User: The target is a DUF3144 domain-containing protein from Gammaproteobacteria.

Target sequence: MNTPADAKPPQFSEEFLIRVNDMIESANRIERRLDTAHAQMVMLHAFSRYSAHHYRTTAKNDDIEGREAFAAYIARGVEELIVGHIAHLAGPPQASAAADKGASAE

Starting antibody Fv, numbered sequentially along each chain: VH: EVQLQQSGPELVKPGASVKMSCKASGYDFGLFSMHWNKQSHGKSLEWIGYIRTSSDRTGYNHKFKGKATLTVDKSSSTAYMDVRTLTSEDSAVYYCGRGGPFVPSYWGQGTTLTVSS VL: DVLMTQTPLSLPVSLGDQASISCRSSQTGNEKLAKYFLEWYLQKPGQSPKLLIYKGSDRASGVPDRFSGSGSGTDFTLKISRVEAEDLGVYYCFQRLQTPHTFGGGTKLEIK

Predicted starting complex, target first:
């Protein structure tokens, strides 16, 4: 699958969606020059660095436990968003017996 | 603006089933889970379960497993809860709520269910 | 199941007083994550619950800054710096880290 420009982001404000599309266009340029995996890795590093910035601006007591808790929180949220976006792009999966067994389902 | 509009009040007899609805608007329905909560008169809230609207995966509070069934209709952005084998202990207000990553929770206005002979 | 224990059960105050409500979690494991999945609700008489605080300390839209949430691990606190008449009702804490998600038993804030 190499048509990432066709994916629709979540329905948020019009301004939010425009900013998301700006970022996707940057990833599309990398994908055309290299490949999807490189584009994803660039986006992953950019997101991770900005998440660290976000933690720095909001943390009251910076310690190792707090850093790891923030990272785990972000990771759970990213997993849910990825699953939702895959379903949007790919449609229903083949039937399976498994129910969601995660600790929290939000 | 996020809205969760729940179906109207239900008055039903013991032993029956009821299916209530929660119609969502103002956000991407497929990216967030829908949760259901019960509040009996004068009591605290109990979490019933969730459904991931993207995959139809569900998780239930063990107290409600077999009693409540959660489904969604993605084309109408509507979540449903079916409550079976009703008794007077099922009389309560039932709330739907959008959950999801990084966003605050949002609740519907509630559906009052009265189970009476 | 994770038990959320609120104290006090009833909190009579005068208008303008500071109020403090405690919520303790029986959660074992993942305590460091707990604050990010900790919410506070206010239910006014005859109304549905309304979110006040999420992620342990973030105020929901439209919630006045006299409300503040704090805590981590297993101990969480909601404070109201100057109680107003519109703050009357029942306050619930809620954890959504571990299934089943669970509410506290409630704290009734009432004017004395």
């Amino acid at each position: 699958m190499n048509t990432p420009a066709d994916a629709k982001p979540p329905q948020f404000s019009e301004e939010f969606l425009i900013r998301v599309n700006d970022m996707i266009e940057s990833a599309n340029r990398i994908e055309r020059r290299l490949d999807t995996a490189h584009a994803q890795m660039v986006m992953l590093h950019a997101f991770s660095r900005y998440s660290a910035h976000h933690y720095r601006t909001t943390a009251k007591n910076d310690d190792i436990e707090g850093r790891e808790a923030f990272a785990a929180y972000i990771a759970r949220g990213v997993e849910e968003l990825i699953v939702g976006h895959i379903a949007h792009l790919a449609g229903p999966p083949q039937a399976s017996a498994a129910a969601d067994k995660g600790a929290s389902a939000e | 603006e996020v809205q969760l509009q729940q179906s109207g009040p239900e008055l039903v007899k013991p032993g029956a089933s009821v299916k209530m609805s929660c119609k969502a608007s103002g956000y991407d329905f497929g990216l967030f889970s829908m949760h259901w909560n019960k509040q009996s008169h004068g009591k605290s809230l109990e979490w019933i379960g969730y459904i991931r609207t993207s995959s139809d995966r569900t998780g239930y509070n063990h107290k409600f497993k077999g009693k409540a069934t959660l489904t969604v209709d993605k084309s109408s952005s509507t979540a449903y809860m079916d409550v079976r084998t009703l008794t007077s202990e099922d009389s309560a207000v039932y709330y739907c709520g959008r959950g999801g990553p990084f966003v605050p929770s949002y609740w519907g206005q509630g559906t009052t269910l009265t189970v009476s002979s | 199941d994770v038990l959320m224990t609120q104290t006090p059960l009833s909190l009579p105050v005068s208008l303008g007083d500071q109020a403090s409500i405690s919520c303790r979690s029986s959660q074992t494991g993942n305590e460091k994550l707990a604050k990010y999945f900790l919410e506070w609700y206010l239910q006014k008489p005859g109304q549905s619950p309304k979110l006040l605080i999420y992620k342990g300390s973030d105020r929901a839209s439209g919630v006045p800054d006299r409300f503040s949430g704090s805590g981590s691990g297993t101990d969480f606190t909601l404070k109201i710096s100057r109680v107003e008449a519109e703050d009357l009702g029942v306050y619930y804490c809620f954890q959504r880290l571990q299934t089943p998600h669970t509410f506290g038993g409630g704290t009734k804030l009432e004017i004395k």

Expert: All structures and outcomes here are computed predictions, plausible but untested by experiment.

User: What happens with VL Leu33Tyr, Tyr36Ile and Gln98Tyr?

Expert: This step is predicted to be strongly deleterious. In the starting design, VL Leu33 and Tyr36 together cover target Ala69, Phe70, Ala72 and Tyr73, while VL Gln98 makes no lasting contact. The variant cannot be placed reliably. Swapping large and small side chains may spoil the fit to this hydrophobic helical face.

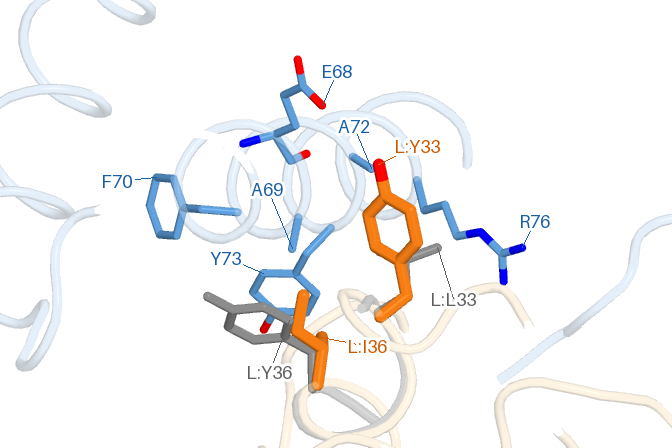
VL Leu33Tyr and Tyr36Ile near target Ala69, Phe70 and Tyr73, with old side chains gray, new ones orange and the target blue. Dashes in these pictures mark polar contacts in a single prediction; the text goes by what most predictions agree on, which may be fewer bonds.

User: And VH Ser54Thr with Phe102Asn?

Expert: The pair is predicted to be highly deleterious. VH Phe102, in CDR-H3, lies against target Tyr73, Ile74, Gly77 and Leu81, whereas VH Ser54 only grazes the target. No dependable pose emerges, plausibly because small, polar asparagine suits that greasy patch poorly.

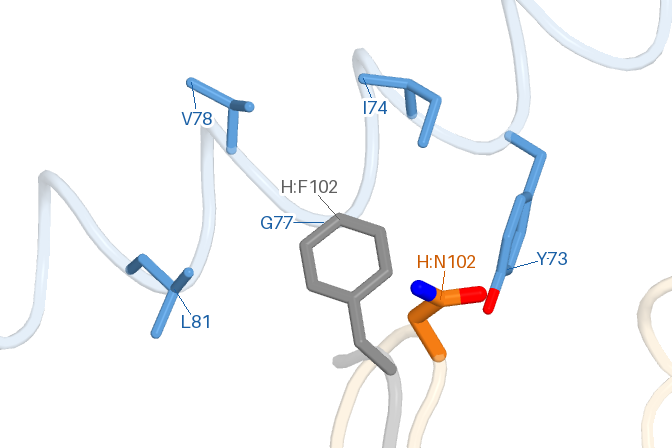
VH Phe102Asn beside target Tyr73, Ile74 and Leu81.

User: What about VH Phe32Trp and Arg57Tyr with VL His101Glu?

Expert: These are predicted to be deleterious. VH Phe32 rests on target Phe12, while VH Arg57 and VL His101 brush target Asp100 and Glu106, respectively. The new pose is uncertain, so crowding by tryptophan or repulsion between glutamates can only be guessed at.

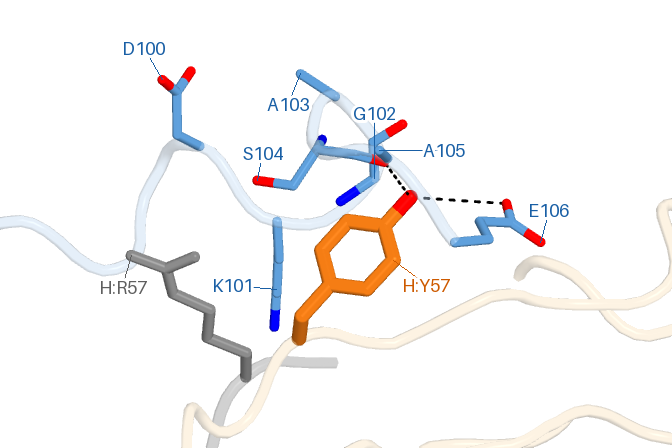
VH Arg57Tyr near the target's tail, from Asp100 to Glu106.

User: Suppose VH Ser33Asn joins VL Tyr36Thr and Phe37Ser.

Expert: The effect is predicted to be severely deleterious, with no trustworthy pose. VH Ser33 hardly meets the target, but both VL rings contact target Tyr73, and VL Phe37 also reaches target Arg76. Short polar side chains probably cannot replace that surface.

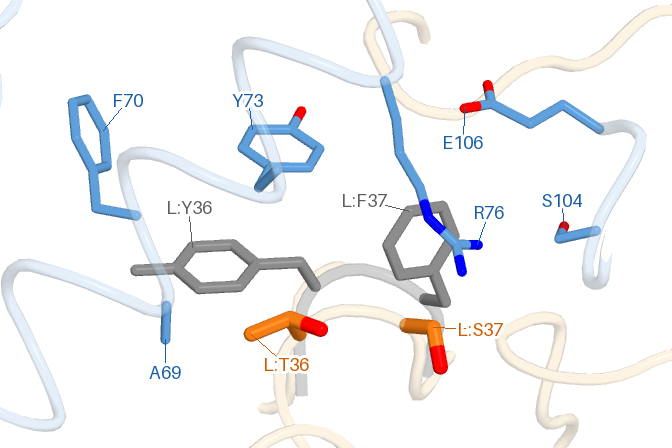
VL Tyr36Thr and Phe37Ser around target Phe70, Tyr73 and Arg76.

User: How do VH Leu31Ser and Pro101Gln fare with VL Lys55Ile?

Expert: They are predicted to be strongly deleterious. Three contact sites change together: VH Leu31 on target Gly84 and His85, VH Pro101 on target Gly77, Glu80 and Leu81, and VL Lys55 on target Tyr73. The resulting complex is too uncertain to single out a cause.

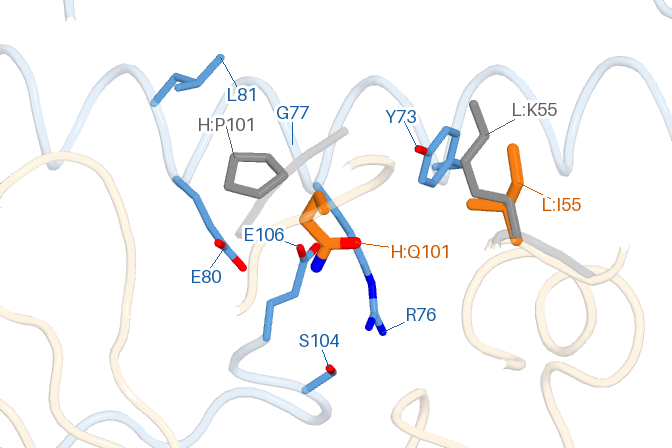
VH Pro101Gln and VL Lys55Ile near target Tyr73, Gly77 and Glu80.

User: What do VH Gly30Leu and Ser55Thr do?

Expert: They are predicted to be beneficial and enter the baseline. VH Gly30 only skims target Gly84, but leucine reaches target Ala87 and His88, probably burying more surface. VH Thr55 adds a faint touch on target Val83. As the pose shifts, VH Asp28 gains a hydrogen bond to target His88, and VL Lys32 loses its salt bridge to target Glu65.

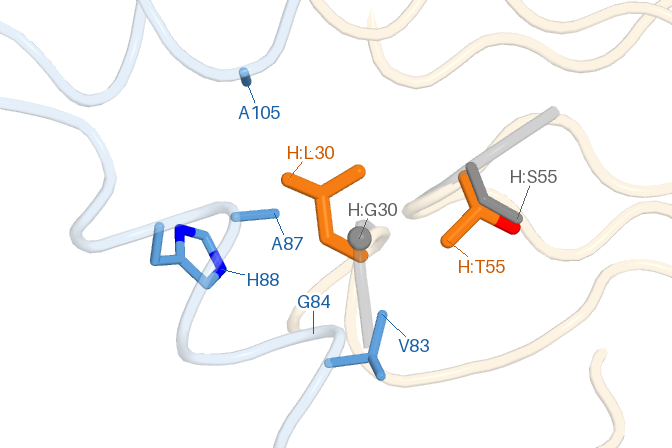
VH Gly30Leu and Ser55Thr beside target Val83, Ala87 and His88.

User: On that baseline, what about VL Lys32Tyr, Lys55Trp and Leu97Gln?

Expert: The trio is predicted to be highly deleterious and yields no reliable pose. VL Lys32 now pairs with target Asp63, a salt bridge tyrosine cannot make. Tryptophan may also be too bulky where VL Lys55 meets target Tyr73. VL Leu97 only brushes target Arg76.

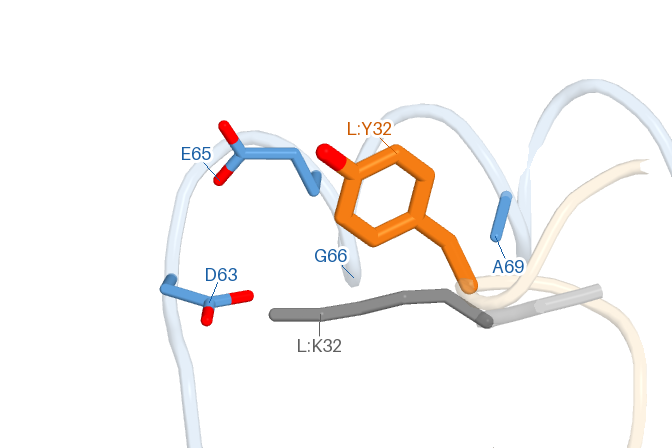
VL Lys32Tyr near target Asp63 and Glu65.

User: And VH Leu31Phe, Thr53Pro and Arg98Ser?

Expert: This step is predicted to be neutral, so the baseline stands. VH Phe31 keeps leucine's contacts with target Phe12, Gly84 and His85 but loses Leu81, while VH Asp28 gains target Phe12, perhaps an even trade. VH positions 53 and 98 make no stable contact before or after.

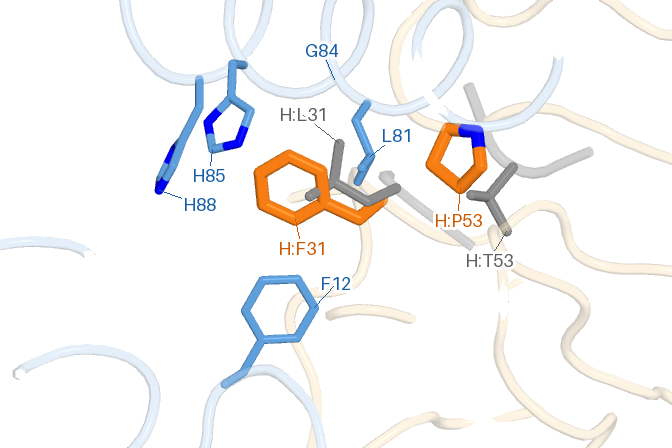
VH Leu31Phe and Thr53Pro, with target Phe12, Leu81 and His85.

User: What comes of VH Gly100Ser, Pro101Thr and Val103Glu?

Expert: They are predicted to be strongly beneficial, and all three carry forward. VH Thr101 hydrogen-bonds to target Glu80 through both side chain and backbone, and lies against target Tyr73, Arg76 and Gly77. Proline has neither a hydroxyl nor a backbone NH to offer that carboxylate. This is an attractive explanation, but the pose also shifts and VH Glu103 newly reaches target Gln11. VH Ser100, like glycine, only grazes target Glu80.

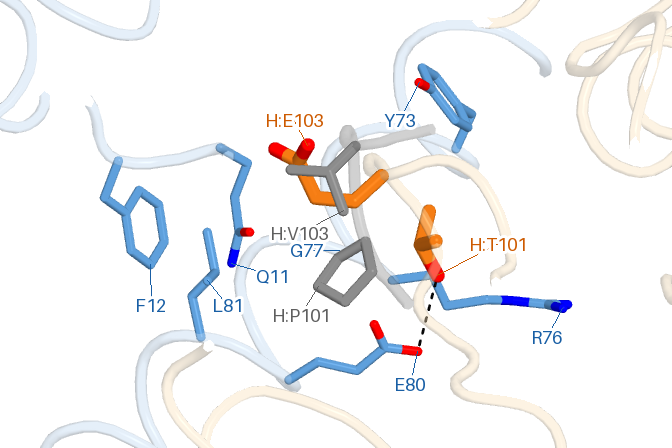
VH Pro101Thr and Val103Glu with target Gln11, Arg76 and Glu80.

User: What if VH Leu31Phe and Arg98Ser come with VL Ala34Leu?

Expert: This combination is predicted to be beneficial and becomes the baseline. VH Phe31 trades target Phe12 for Leu81 and His88 while keeping Gly84 and His85, and VH Asp28 picks up target Phe12. VH Ser98 forfeits arginine's hydrogen bond to target Gln11, and VL position 34 stays out of contact. The ring's broader coverage may help, though the earlier neutral step suggests that it depends on context.

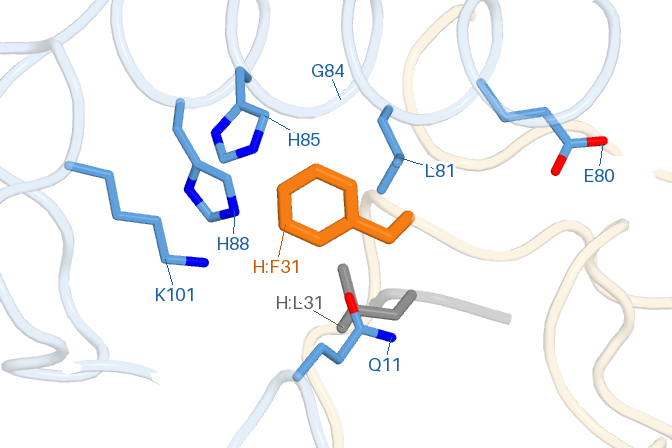
VH Leu31Phe beside target Leu81, His85 and His88.

User: How about VH Arg52Tyr and Phe102Ser with VL Tyr36Phe?

Expert: These are predicted to be severely deleterious, leaving the pose unresolved. The substitutions remove VH Arg52's salt bridge to target Glu79, VH Phe102's ring and VL Tyr36's hydroxyl. The first two look costlier, but their effects cannot be separated.

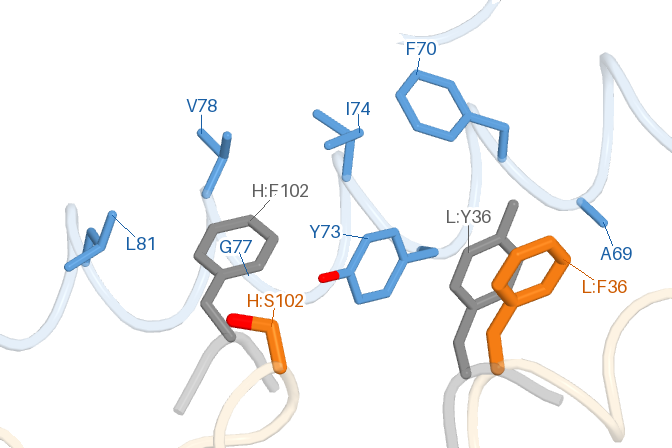
VH Phe102Ser and VL Tyr36Phe near target Phe70, Tyr73 and Leu81.

User: And VH Ser54Glu with VL Tyr36Pro?

Expert: That pair is predicted to be strongly deleterious. VH Glu54 adds target Ala87 to serine's contact with Val83, but VL Pro36 keeps only target Tyr73, losing Ala69 and Phe70. The pose shifts, and VH Asp28 and Leu30 let go of target His88, apparently outweighing the added contact.

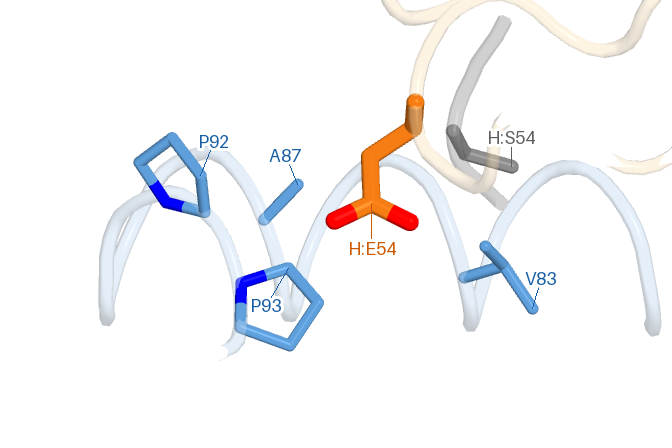
VH Ser54Glu beside target Val83 and Ala87.

User: What about VH Tyr27Val and Thr55Phe with VL Phe37Gln?

Expert: The set is predicted to be highly deleterious. VH Phe55 sits more firmly on target Val83, but VL Gln37 only skims target Tyr73 and Arg76, probably lacking the ring's broad face. VH position 27 remains out of contact, and in the shifted pose VH Asp28 and Phe31 no longer nestle against target His88.

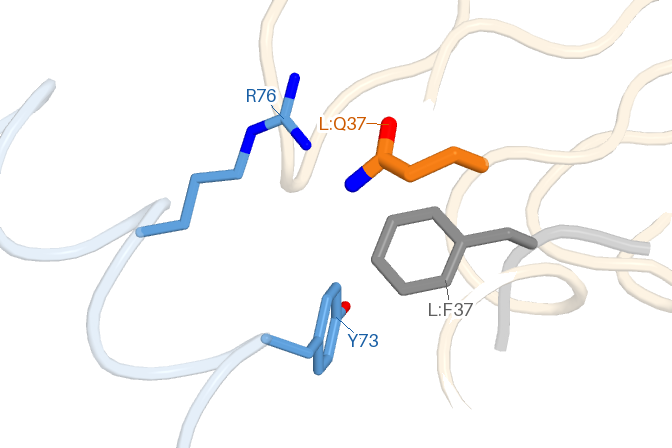
VL Phe37Gln next to target Tyr73 and Arg76.

User: How does VH Asp28Ser fare with VL Tyr36Val and Ser61Thr?

Expert: The result is predicted to be strongly deleterious. VH Ser28 keeps target Phe12 but loses aspartate's hydrogen bond to target His88. VL Val36, like proline, falls short of target Ala69 and Phe70. New contacts from VL Thr61 to target Asp6 and Ala7, and a backbone hydrogen bond from VL Arg96 to target Arg76, seemingly cannot compensate.

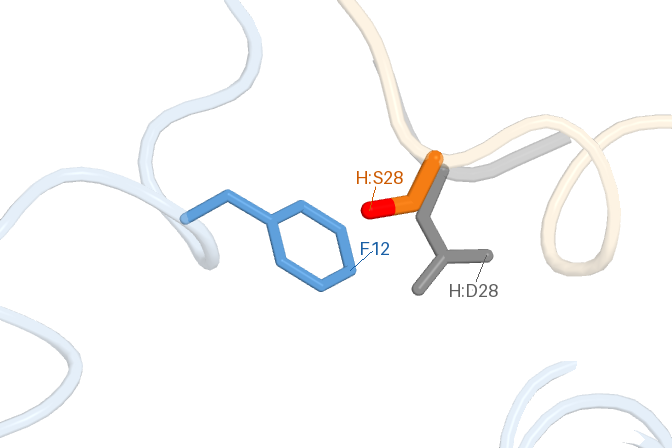
VH Asp28Ser beside target Phe12.

User: What happens with VH Phe31Leu and Phe102Ile plus VL Leu97Asp?

Expert: They are predicted to be severely deleterious. VH Leu31 loses target Leu81 and His88, VH Ile102 also loses target Leu81, and VL Asp97 drops a faint contact with target Arg76. Despite gains near the target's N-terminus, the pattern suggests that smaller hydrophobic side chains cover this helix less well than rings.

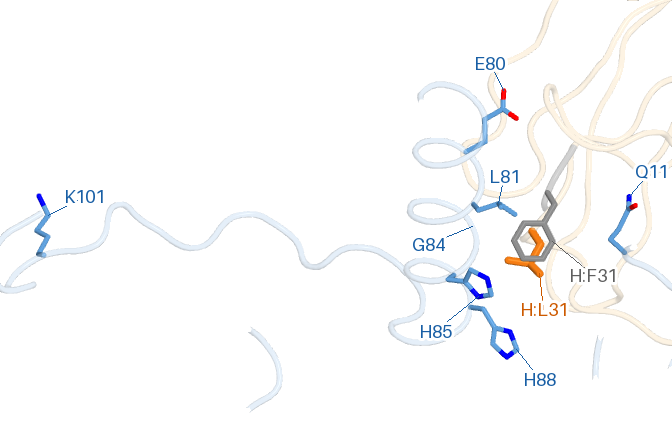
VH Phe31Leu near target Leu81, His85 and His88.

User: And VL Lys32Phe with Ser61Leu?

Expert: These are predicted to be deleterious. VL Phe32 still meets target Glu65 but cannot keep lysine's salt bridge to target Asp63, which suggests that charge matters here. VL Leu61 settles on target Ala7, where serine only brushed Ala5, and the shifted pose costs VL Lys55 its hydrogen bond to target Tyr73.

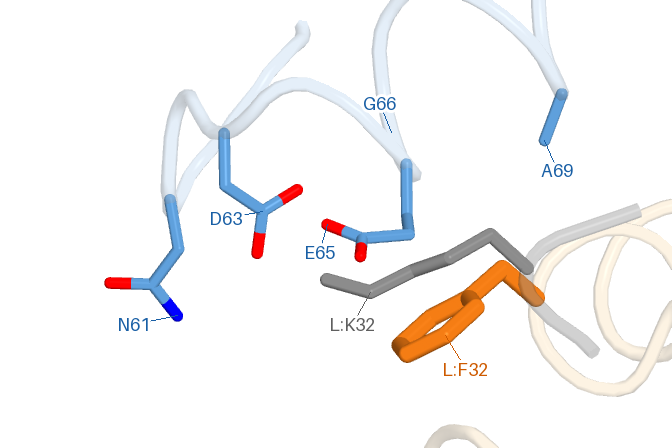
VL Lys32Phe beside target Asp63 and Glu65.

User: Which design is best overall?

Expert: The current baseline is predicted to be much better than the start, with a confidently modelled interface. It carries VH Gly30Leu, Leu31Phe, Ser55Thr, Arg98Ser, Gly100Ser, Pro101Thr and Val103Glu, plus VL Ala34Leu.

Final sequence: VH: EVQLQQSGPELVKPGASVKMSCKASGYDFLFFSMHWNKQSHGKSLEWIGYIRTSTDRTGYNHKFKGKATLTVDKSSSTAYMDVRTLTSEDSAVYYCGSGSTFEPSYWGQGTTLTVSS VL: DVLMTQTPLSLPVSLGDQASISCRSSQTGNEKLLKYFLEWYLQKPGQSPKLLIYKGSDRASGVPDRFSGSGSGTDFTLKISRVEAEDLGVYYCFQRLQTPHTFGGGTKLEIK

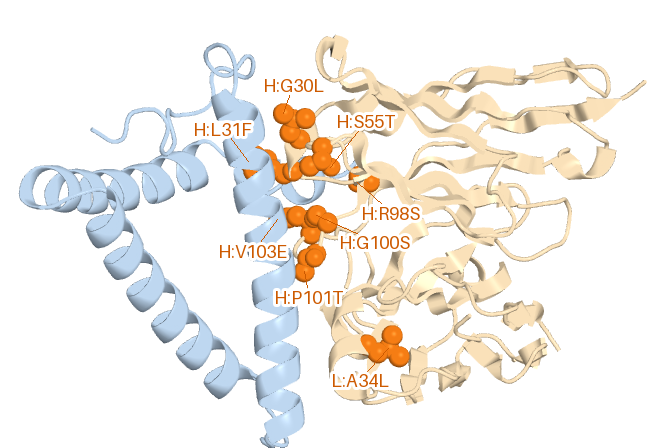
The final complex, with the target pale blue, the binder pale orange and the changed side chains as orange spheres.

User: What does this target want from a binder?

Expert: The predictions favor broad hydrophobic coverage of the target helix from Ala69 to His88. Rings at VL 36, VL 37 and VH 102, with leucine at VL 33, surround target Tyr73. Leucine at VH 30 and phenylalanine at VH 31 cover the end near target His88, and VH Phe32 meets target Phe12.

They also favor matched polar partners: VH Thr101 for target Glu80, VH Arg52 for target Glu79, VH Asp28 for target His88, VL Lys32 for target Asp63 and VL Lys55 for target Tyr73.

They disfavor shrinking the central rings, removing those salt bridges, or trading the hold on target His88 for peripheral contacts. Because every step combines substitutions, each single-position preference remains an inference.